Target, dTDP-4-dehydrorhamnose reductase from Hyphomicrobiales: MSRPDILVLGRSGQLATALAERGGSAVLTVGRPAFDLAEPDAIERLIDRHRPAIVINAAAYTAVDRAESEPGLAFAVNRDGPAALARACARSGLALIHVSTDSVFDGELDRAYRESDQPRPINVYGASKYAGECAVLDALPSALVVRTSWIFGGHGESFVSRLLSWAEGRERLTVVGDQYGRPTYAPALAEALLKLSSRLRGGAVRGGVMHVAGASVLSRAEQARLILHSAVRRRGRAMAEIVPVPSSAHRTAAKRPLNAVLDCILAARHGIALGPFEADLETTLDNLLGSAGPERAAS

Starting minibinder: MEEIYSVVLFEDGDSGILVYRQGDEVTVVFGNYNPSTRYDSDDEDFPFIIDLDDFLKQFGMTEEELREKLEKS

This is the structural model for those sequences.
Amino acid sequence: MSRPDILVLGRSGQLATALAERGGSAVLTVGRPAFDLAEPDAIERLIDRHRPAIVINAAAYTAVDRAESEPGLAFAVNRDGPAALARACARSGLALIHVSTDSVFDGELDRAYRESDQPRPINVYGASKYAGECAVLDALPSALVVRTSWIFGGHGESFVSRLLSWAEGRERLTVVGDQYGRPTYAPALAEALLKLSSRLRGGAVRGGVMHVAGASVLSRAEQARLILHSAVRRRGRAMAEIVPVPSSAHRTAAKRPLNAVLDCILAARHGIALGPFEADLETTLDNLLGSAGPERAAS
Amino acid sequence: MEEIYSVVLFEDGDSGILVYRQGDEVTVVFGNYNPSTRYDSDDEDFPFIIDLDDFLKQFGMTEEELREKLEKS
Repeated sequence: MSRPDILVLGRSGQLATALAERGGSAVLTVGRPAFDLAEPDAIERLIDRHRPAIVINAAAYTAVDRAESEPGLAFAVNRDGPAALARACARSGLALIHVSTDSVFDGELDRAYRESDQPRPINVYGASKYAGECAVLDALPSALVVRTSWIFGGHGESFVSRLLSWAEGRERLTVVGDQYGRPTYAPALAEALLKLSSRLRGGAVRGGVMHVAGASVLSRAEQARLILHSAVRRRGRAMAEIVPVPSSAHRTAAKRPLNAVLDCILAARHGIALGPFEADLETTLDNLLGSAGPERAAS
Repeated sequence: MEEIYSVVLFEDGDSGILVYRQGDEVTVVFGNYNPSTRYDSDDEDFPFIIDLDDFLKQFGMTEEELREKLEKS
């Protein structure tokens, strides 16, 4: 196979690198300068050059707080770029998977969000991503929009690596305790997207929206506590105590939803089910910190 | 009642830090804050809250240096 079947937009991100690793020669990842979602004219040339069967868009503007002060750029990358991509895929007869976010929801439901629930973003980032979903499906109704949440454990920086860096040498670290979501292990999400790629191309899965996220529901403070507990066991030295606080205690530019939990039952009916956070965390920490000694085996 | 200041202290490729100050606490938001980059990232930023003194010690700066950076942003 000298030509990859799957073209992934995004090169350095956790999901894109996991797709390259898990897909092997079937996957080509691209980033700038080969394409730029803010400058979509190159997308057709990229498609013509590589002639893939399917495109996975894993690229986005993800600076949630900064989007509040630069909404034009957030919409250019998260709406207009994906719209142009979907039009190019439609013209060239390609399948498309577009990765989206739990941030499309307002967080006011007292249950997990289903694909049939109406998005109501509460920040510019979420609004730009939701506008992108709509533009993609308008241009290419057969496209599959995959919403996911709290990606961790791939190559590069994430909540896990940042927490470890920031918690070292401190007695306490404050993290919001009232924001809930599903941490999602990037390699497992990549495997799910590769399966969905085959099924979308083969007609076993039709276009629309699907939620794909990790099995565990956690607050950010709970996630942080689990990370530090496992890291302490591996390093054999104390790290910060996590002090949970309400979101109302500290203001940031962007509001974040209290309930960002995605309902993933539809994906499970298609044989797509991701694992619990603690198992994936152990694998992540093996990669970041090395294998734990005998004490971890007893946990 | 509190002014919120933000400044990107470090930009290197796709990584950066936004900082908000509210009294004796600092909110630090890690993520991709380079708007001129490729937007290859899939990592949504997330805030951590720490004491001002801890922040200043970590970055080897004085409160006056932080205030100056925040006022310029």

Every structure and binding outcome here is predicted by computation rather than measured.

## D42N+F55N

The binder's loop residue D42 hydrogen-bonds to the backbone of target Q14 and L15, while its helix residue F55 grazes target W166. What does D42N+F55N do to the starting design, our first template?

Prediction: Binding is computed to be far weaker, and no reliable complex emerges. Losing the charge, the aromatic ring or both could be responsible.

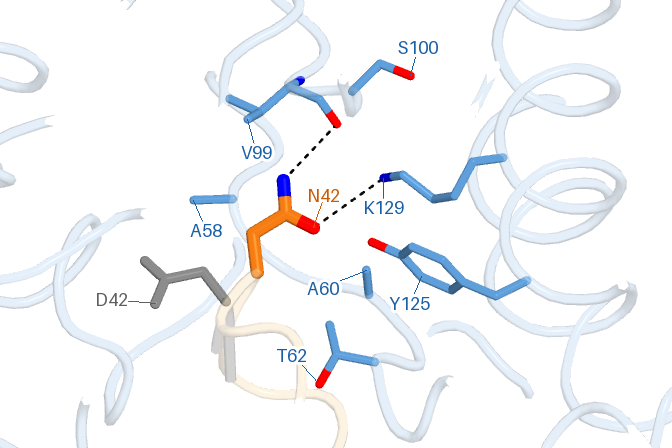
D42N near target A58, T62 and K129, with the old side chain gray, the new one orange and target residues blue. The close-ups each come from a single predicted structure, whose polar contacts are dashed; the description keeps to bonds found in a majority of the models.

## R38D+Y39D

In the same binder loop, R38 has no lasting partner, while Y39 rests against target L73 and V77. How does R38D+Y39D fare?

Prediction: The calculation disfavors it. D38 reaches target G31 and R32, and D39 hydrogen-bonds to target T62, but these contacts probably cannot replace the tyrosine's hydrophobic packing.

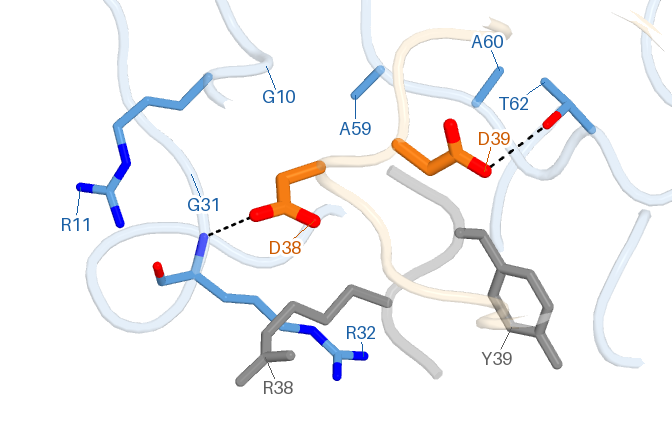
R38D+Y39D near target G31, R32 and T62, with the old binder overlaid on the new pose.

## F30R+F55V

F30, on the binder's third strand, lies against target R162 and W166, and F55 brushes that same tryptophan. What follows from F30R+F55V?

Prediction: The predicted effect is negative. R30 hydrogen-bonds to target S165 but puts positive charge beside R162, and binder F59 loses W166. Repulsion and thinner aromatic packing may both contribute.

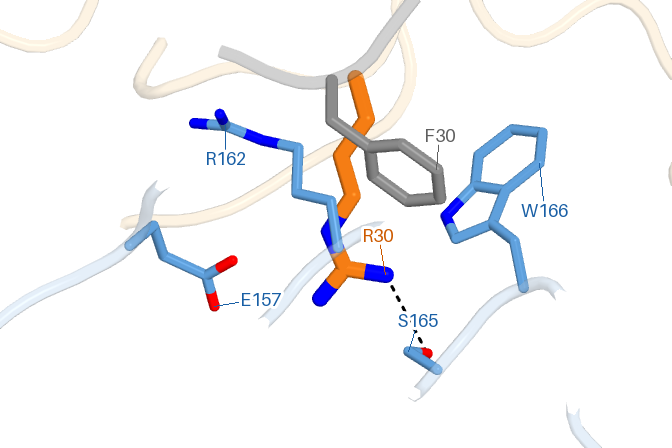
F30R beside target R162, S165 and W166.

## Y20R+F46A

On the binder's second strand, Y20 touches target D65, T252 and A253. On its fourth, F46 meets target F159, V175, V176 and R220. Where does Y20R+F46A lead?

Prediction: Predicted binding is much weaker. R20 keeps only T252 and A46 only F159, suggesting that the replacements cannot fill the space the rings occupy.

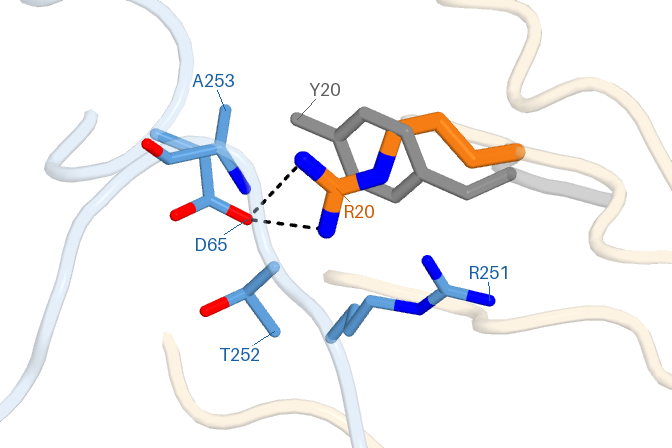
Y20R near target D65, T252 and A253.

## V8F+R38D

V8, on the binder's first strand, only skims target R66, and R38 has no settled contact. Does V8F+R38D change anything?

Prediction: This candidate is disfavored by the calculation. F8 finds no steady partner, and D38 merely brushes the target loops around R11 and R32. Binder D42 loses target G13, but the contacts offer little explanation.

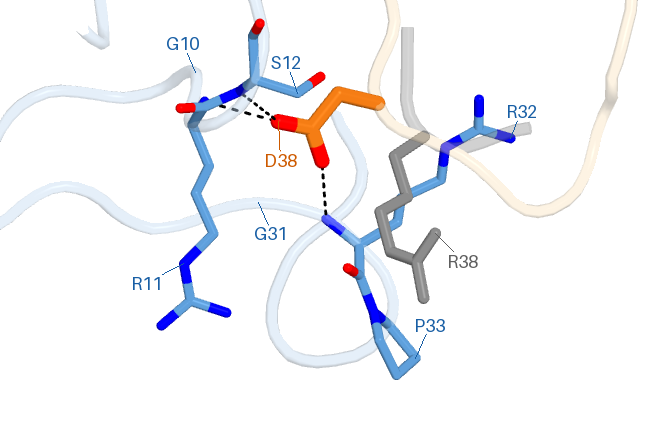
R38D near target R11, S12, G31 and R32.

## P47L+I50V

On the binder's fourth strand, P47 contacts target T252 and R256, and I50 contacts target W166 and R170. What should we expect of P47L+I50V?

Prediction: Predicted binding is stronger, and this candidate becomes the template. L47 shifts to target H250, V50 keeps both partners, and binder D40 gains backbone hydrogen bonds with target R11 and S12. Removing proline may relax the strand, though neither mutation is tested alone.

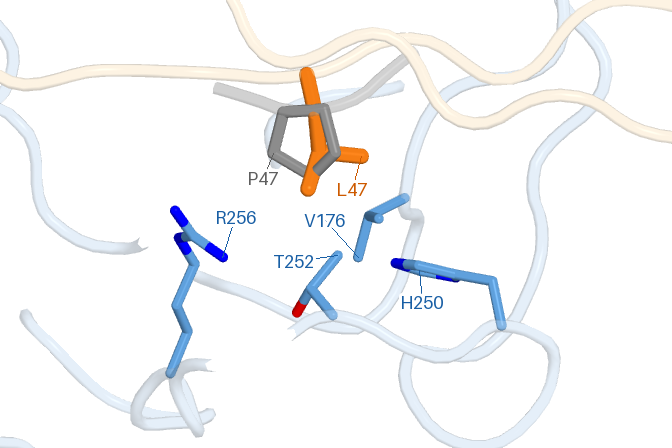
P47L among target V176, H250, T252 and R256.

## F30L+F55P

In the new template, binder F30 and F55 both lean on target W166, with F30 also touching target R162. How does F30L+F55P compare?

Prediction: The calculation strongly disfavors it and cannot place the binder with confidence. Proline may disrupt the binder's helix, although two rings are also removed at once.

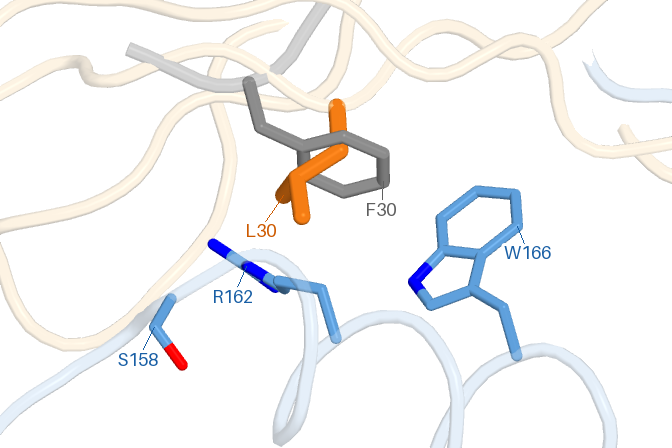
F30L near target S158, R162 and W166, with the variant overlaid on the earlier design's pose.

## R38D+D54Q

Binder R38 now sits near the like-charged target R32, while D54 in the binder's helix forms a salt bridge with target R170. What is the net result of R38D+D54Q?

Prediction: The predicted effect is strongly negative. D38 gains a salt bridge with target R11, but Q54 touches R170 without pairing charges, and binder D40 loses its backbone bonds to target R11 and S12. Those losses plausibly outweigh the gain.

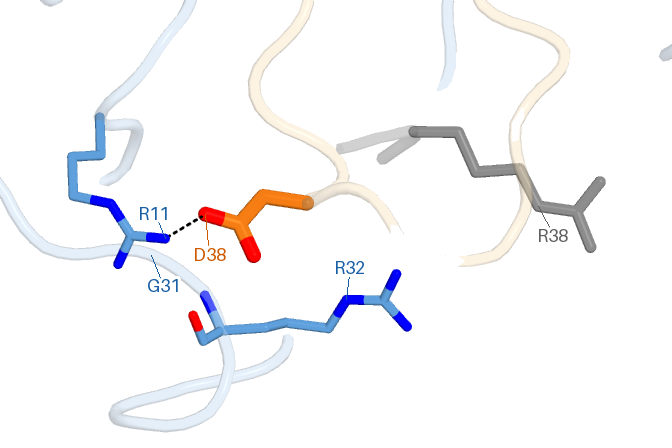
R38D near target R11, G31 and R32, with the old binder overlaid on the new pose.

## S15N+L47Y

The binder's loop residue S15 hardly reaches target E157, and L47 rests on target H250. What happens with S15N+L47Y?

Prediction: The calculation favors this candidate, which becomes the template. N15 hydrogen-bonds to E157, while Y47 lies against target V176, T252 and R256 and hydrogen-bonds to Q179. Both larger side chains combine packing with a polar bond, so either could account for the gain.

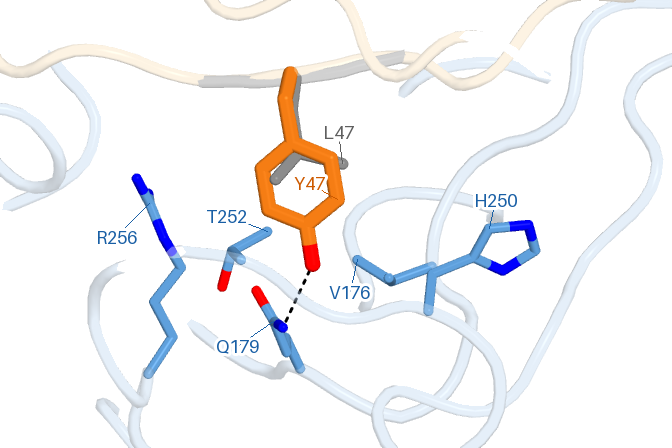
L47Y among target V176, Q179, T252 and R256.

## T27V+D43E

T27, on the binder's third strand, grazes target H250 through T252, and loop residue D43 hydrogen-bonds to target Q14 and T62. Does T27V+D43E shift the balance?

Prediction: Predicted binding is about the same, so the template stays. V27 settles against H250, and E43 adds target S158 and F159, but binder D40 loses backbone bonds to target R11 and S12. These changes may cancel.

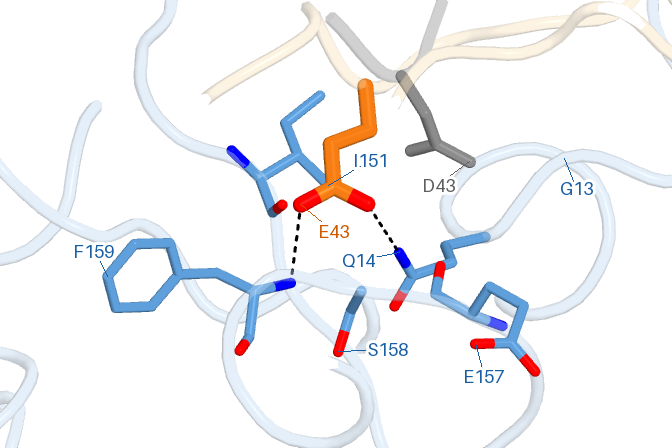
D43E near target Q14, S158 and F159.

## V29Q+F46L

V29, also on the binder's third strand, brushes target D65 and R256, while F46 now meets target S158, F159 and R162. What comes of V29Q+F46L?

Prediction: Modelled binding is far weaker. Q29 contacts D65, and L46 keeps F159 and R162 but loses S158. Leucine may be a poor substitute for a ring beside F159, though Q29 could share the blame.

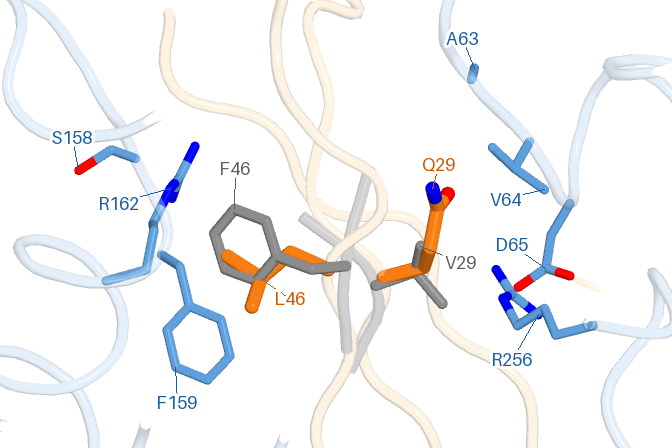
V29Q+F46L near target D65, F159, R162 and R256.

## F30L+D42E

Binder F30 spans target R162 and W166, and D42 now lies against target L15 and A58. How does the calculation treat F30L+D42E?

Prediction: The predicted effect is neutral, and the template is kept. L30 loses W166, while E42 reaches target V99 and forms a salt bridge with K129, perhaps compensating. This hints that proline is the larger problem in F30L+F55P.

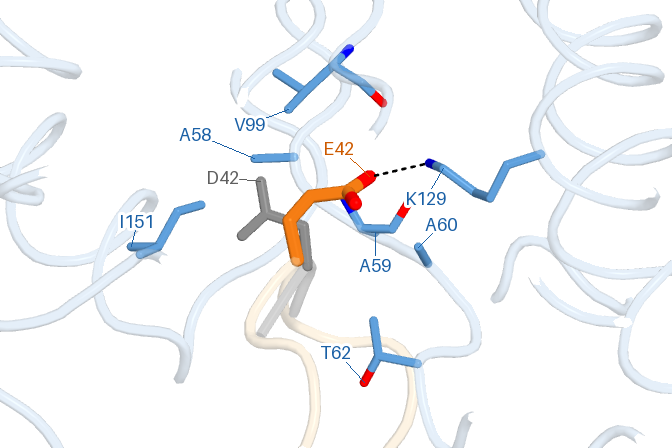
D42E near target A58, V99 and K129.

## F46L+Y47M

Binder F46 lies beside target S158, F159 and R162, and its neighbor Y47 engages target V176, Q179, T252 and R256. What does F46L+Y47M bring?

Prediction: It is heavily disfavored by the calculation. L46 loses R162, and M47 retains only R256. Every candidate replacing F46 fares poorly, suggesting that its ring matters, although each carries a second mutation.

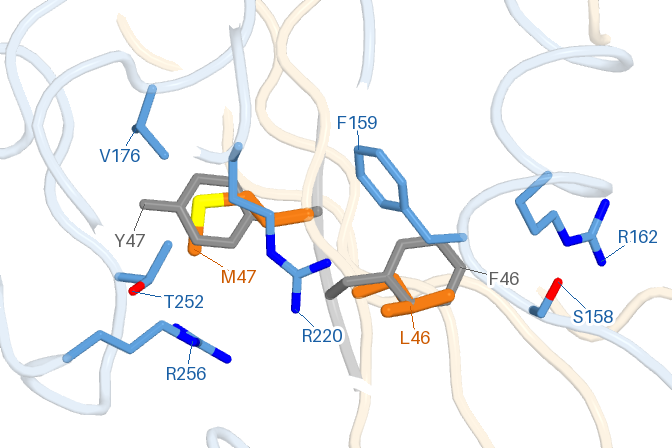
F46L+Y47M among target F159, R162, V176 and R256.

## P35V+F48G

The binder's loop residue P35 hydrogen-bonds through its backbone to target R32, and fourth-strand F48 sits among target F159, R162, L163, W166 and L173. What about P35V+F48G?

Prediction: Predicted binding is much weaker, with no dependable placement of the binder. Glycine probably empties a hydrophobic pocket and loosens the strand, though a cost from P35V cannot be excluded.

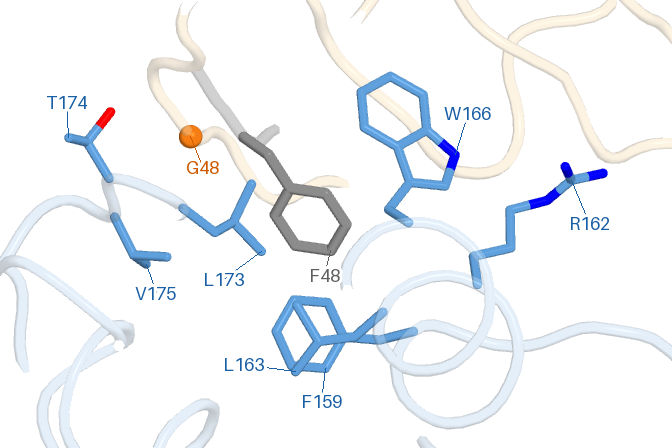
F48G among target F159, L163, W166 and L173.

## L18I+D45Y

L18, on the binder's second strand, skims target D65 and R66. Its loop residue D45 pairs with target R256 and hydrogen-bonds to the backbone of T62, V64 and D65. How does L18I+D45Y turn out?

Prediction: The predicted effect is large and negative. I18 touches D65 and R66 more fully, but Y45 only rests against V64 and R256. Losing aspartate's salt bridge and hydrogen bonds is the likelier cause.

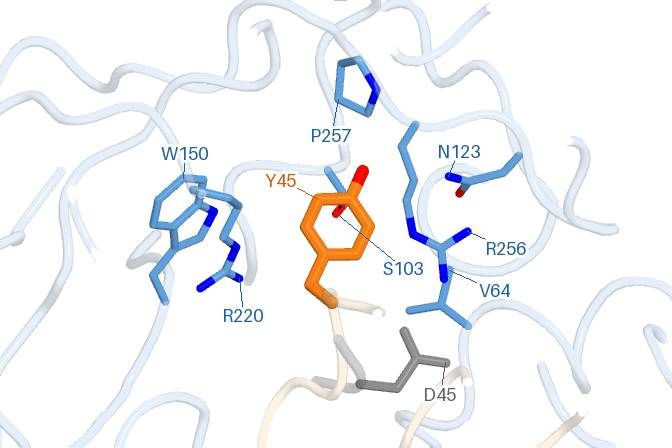
D45Y near target V64, R220 and R256.

## What the target wants

The best design carries S15N+P47Y+I50V, and its predicted binding is far stronger than that of the start.

Final sequence: MEEIYSVVLFEDGDNGILVYRQGDEVTVVFGNYNPSTRYDSDDEDFYFIVDLDDFLKQFGMTEEELREKLEKS

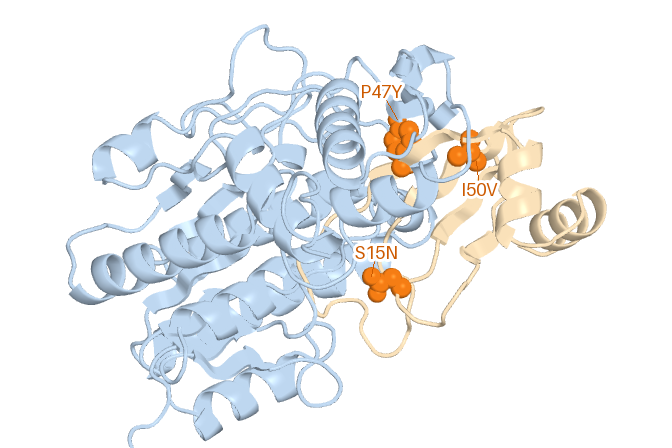
The final complex, with the target pale blue, the binder pale orange and the side chains of S15N+P47Y+I50V as orange spheres.

The predictions favor an aromatic fourth strand on the binder: F46 beside target F159, Y47 reaching target V176 and Q179, and F48 among target L163, W166 and L173. Binder F30, V50, F55 and F59 add hydrophobic cover around W166, while polar N15 meets target E157.

They also favor a binder loop with an aromatic Y39 against target L73 and V77, followed by acidic residues that form hydrogen bonds, notably D45, which also pairs with target R256. Glutamate appears tolerated at binder positions 42 and 43.

Because mutations come in pairs, individual roles remain inferences. The calculations argue against shrinking the binder's aromatic anchors at 20, 39 and 46 to 48, replacing F55, neutralizing D42, D45 or D54, or placing arginine at 30 beside target R162. No candidate containing R38D is favored.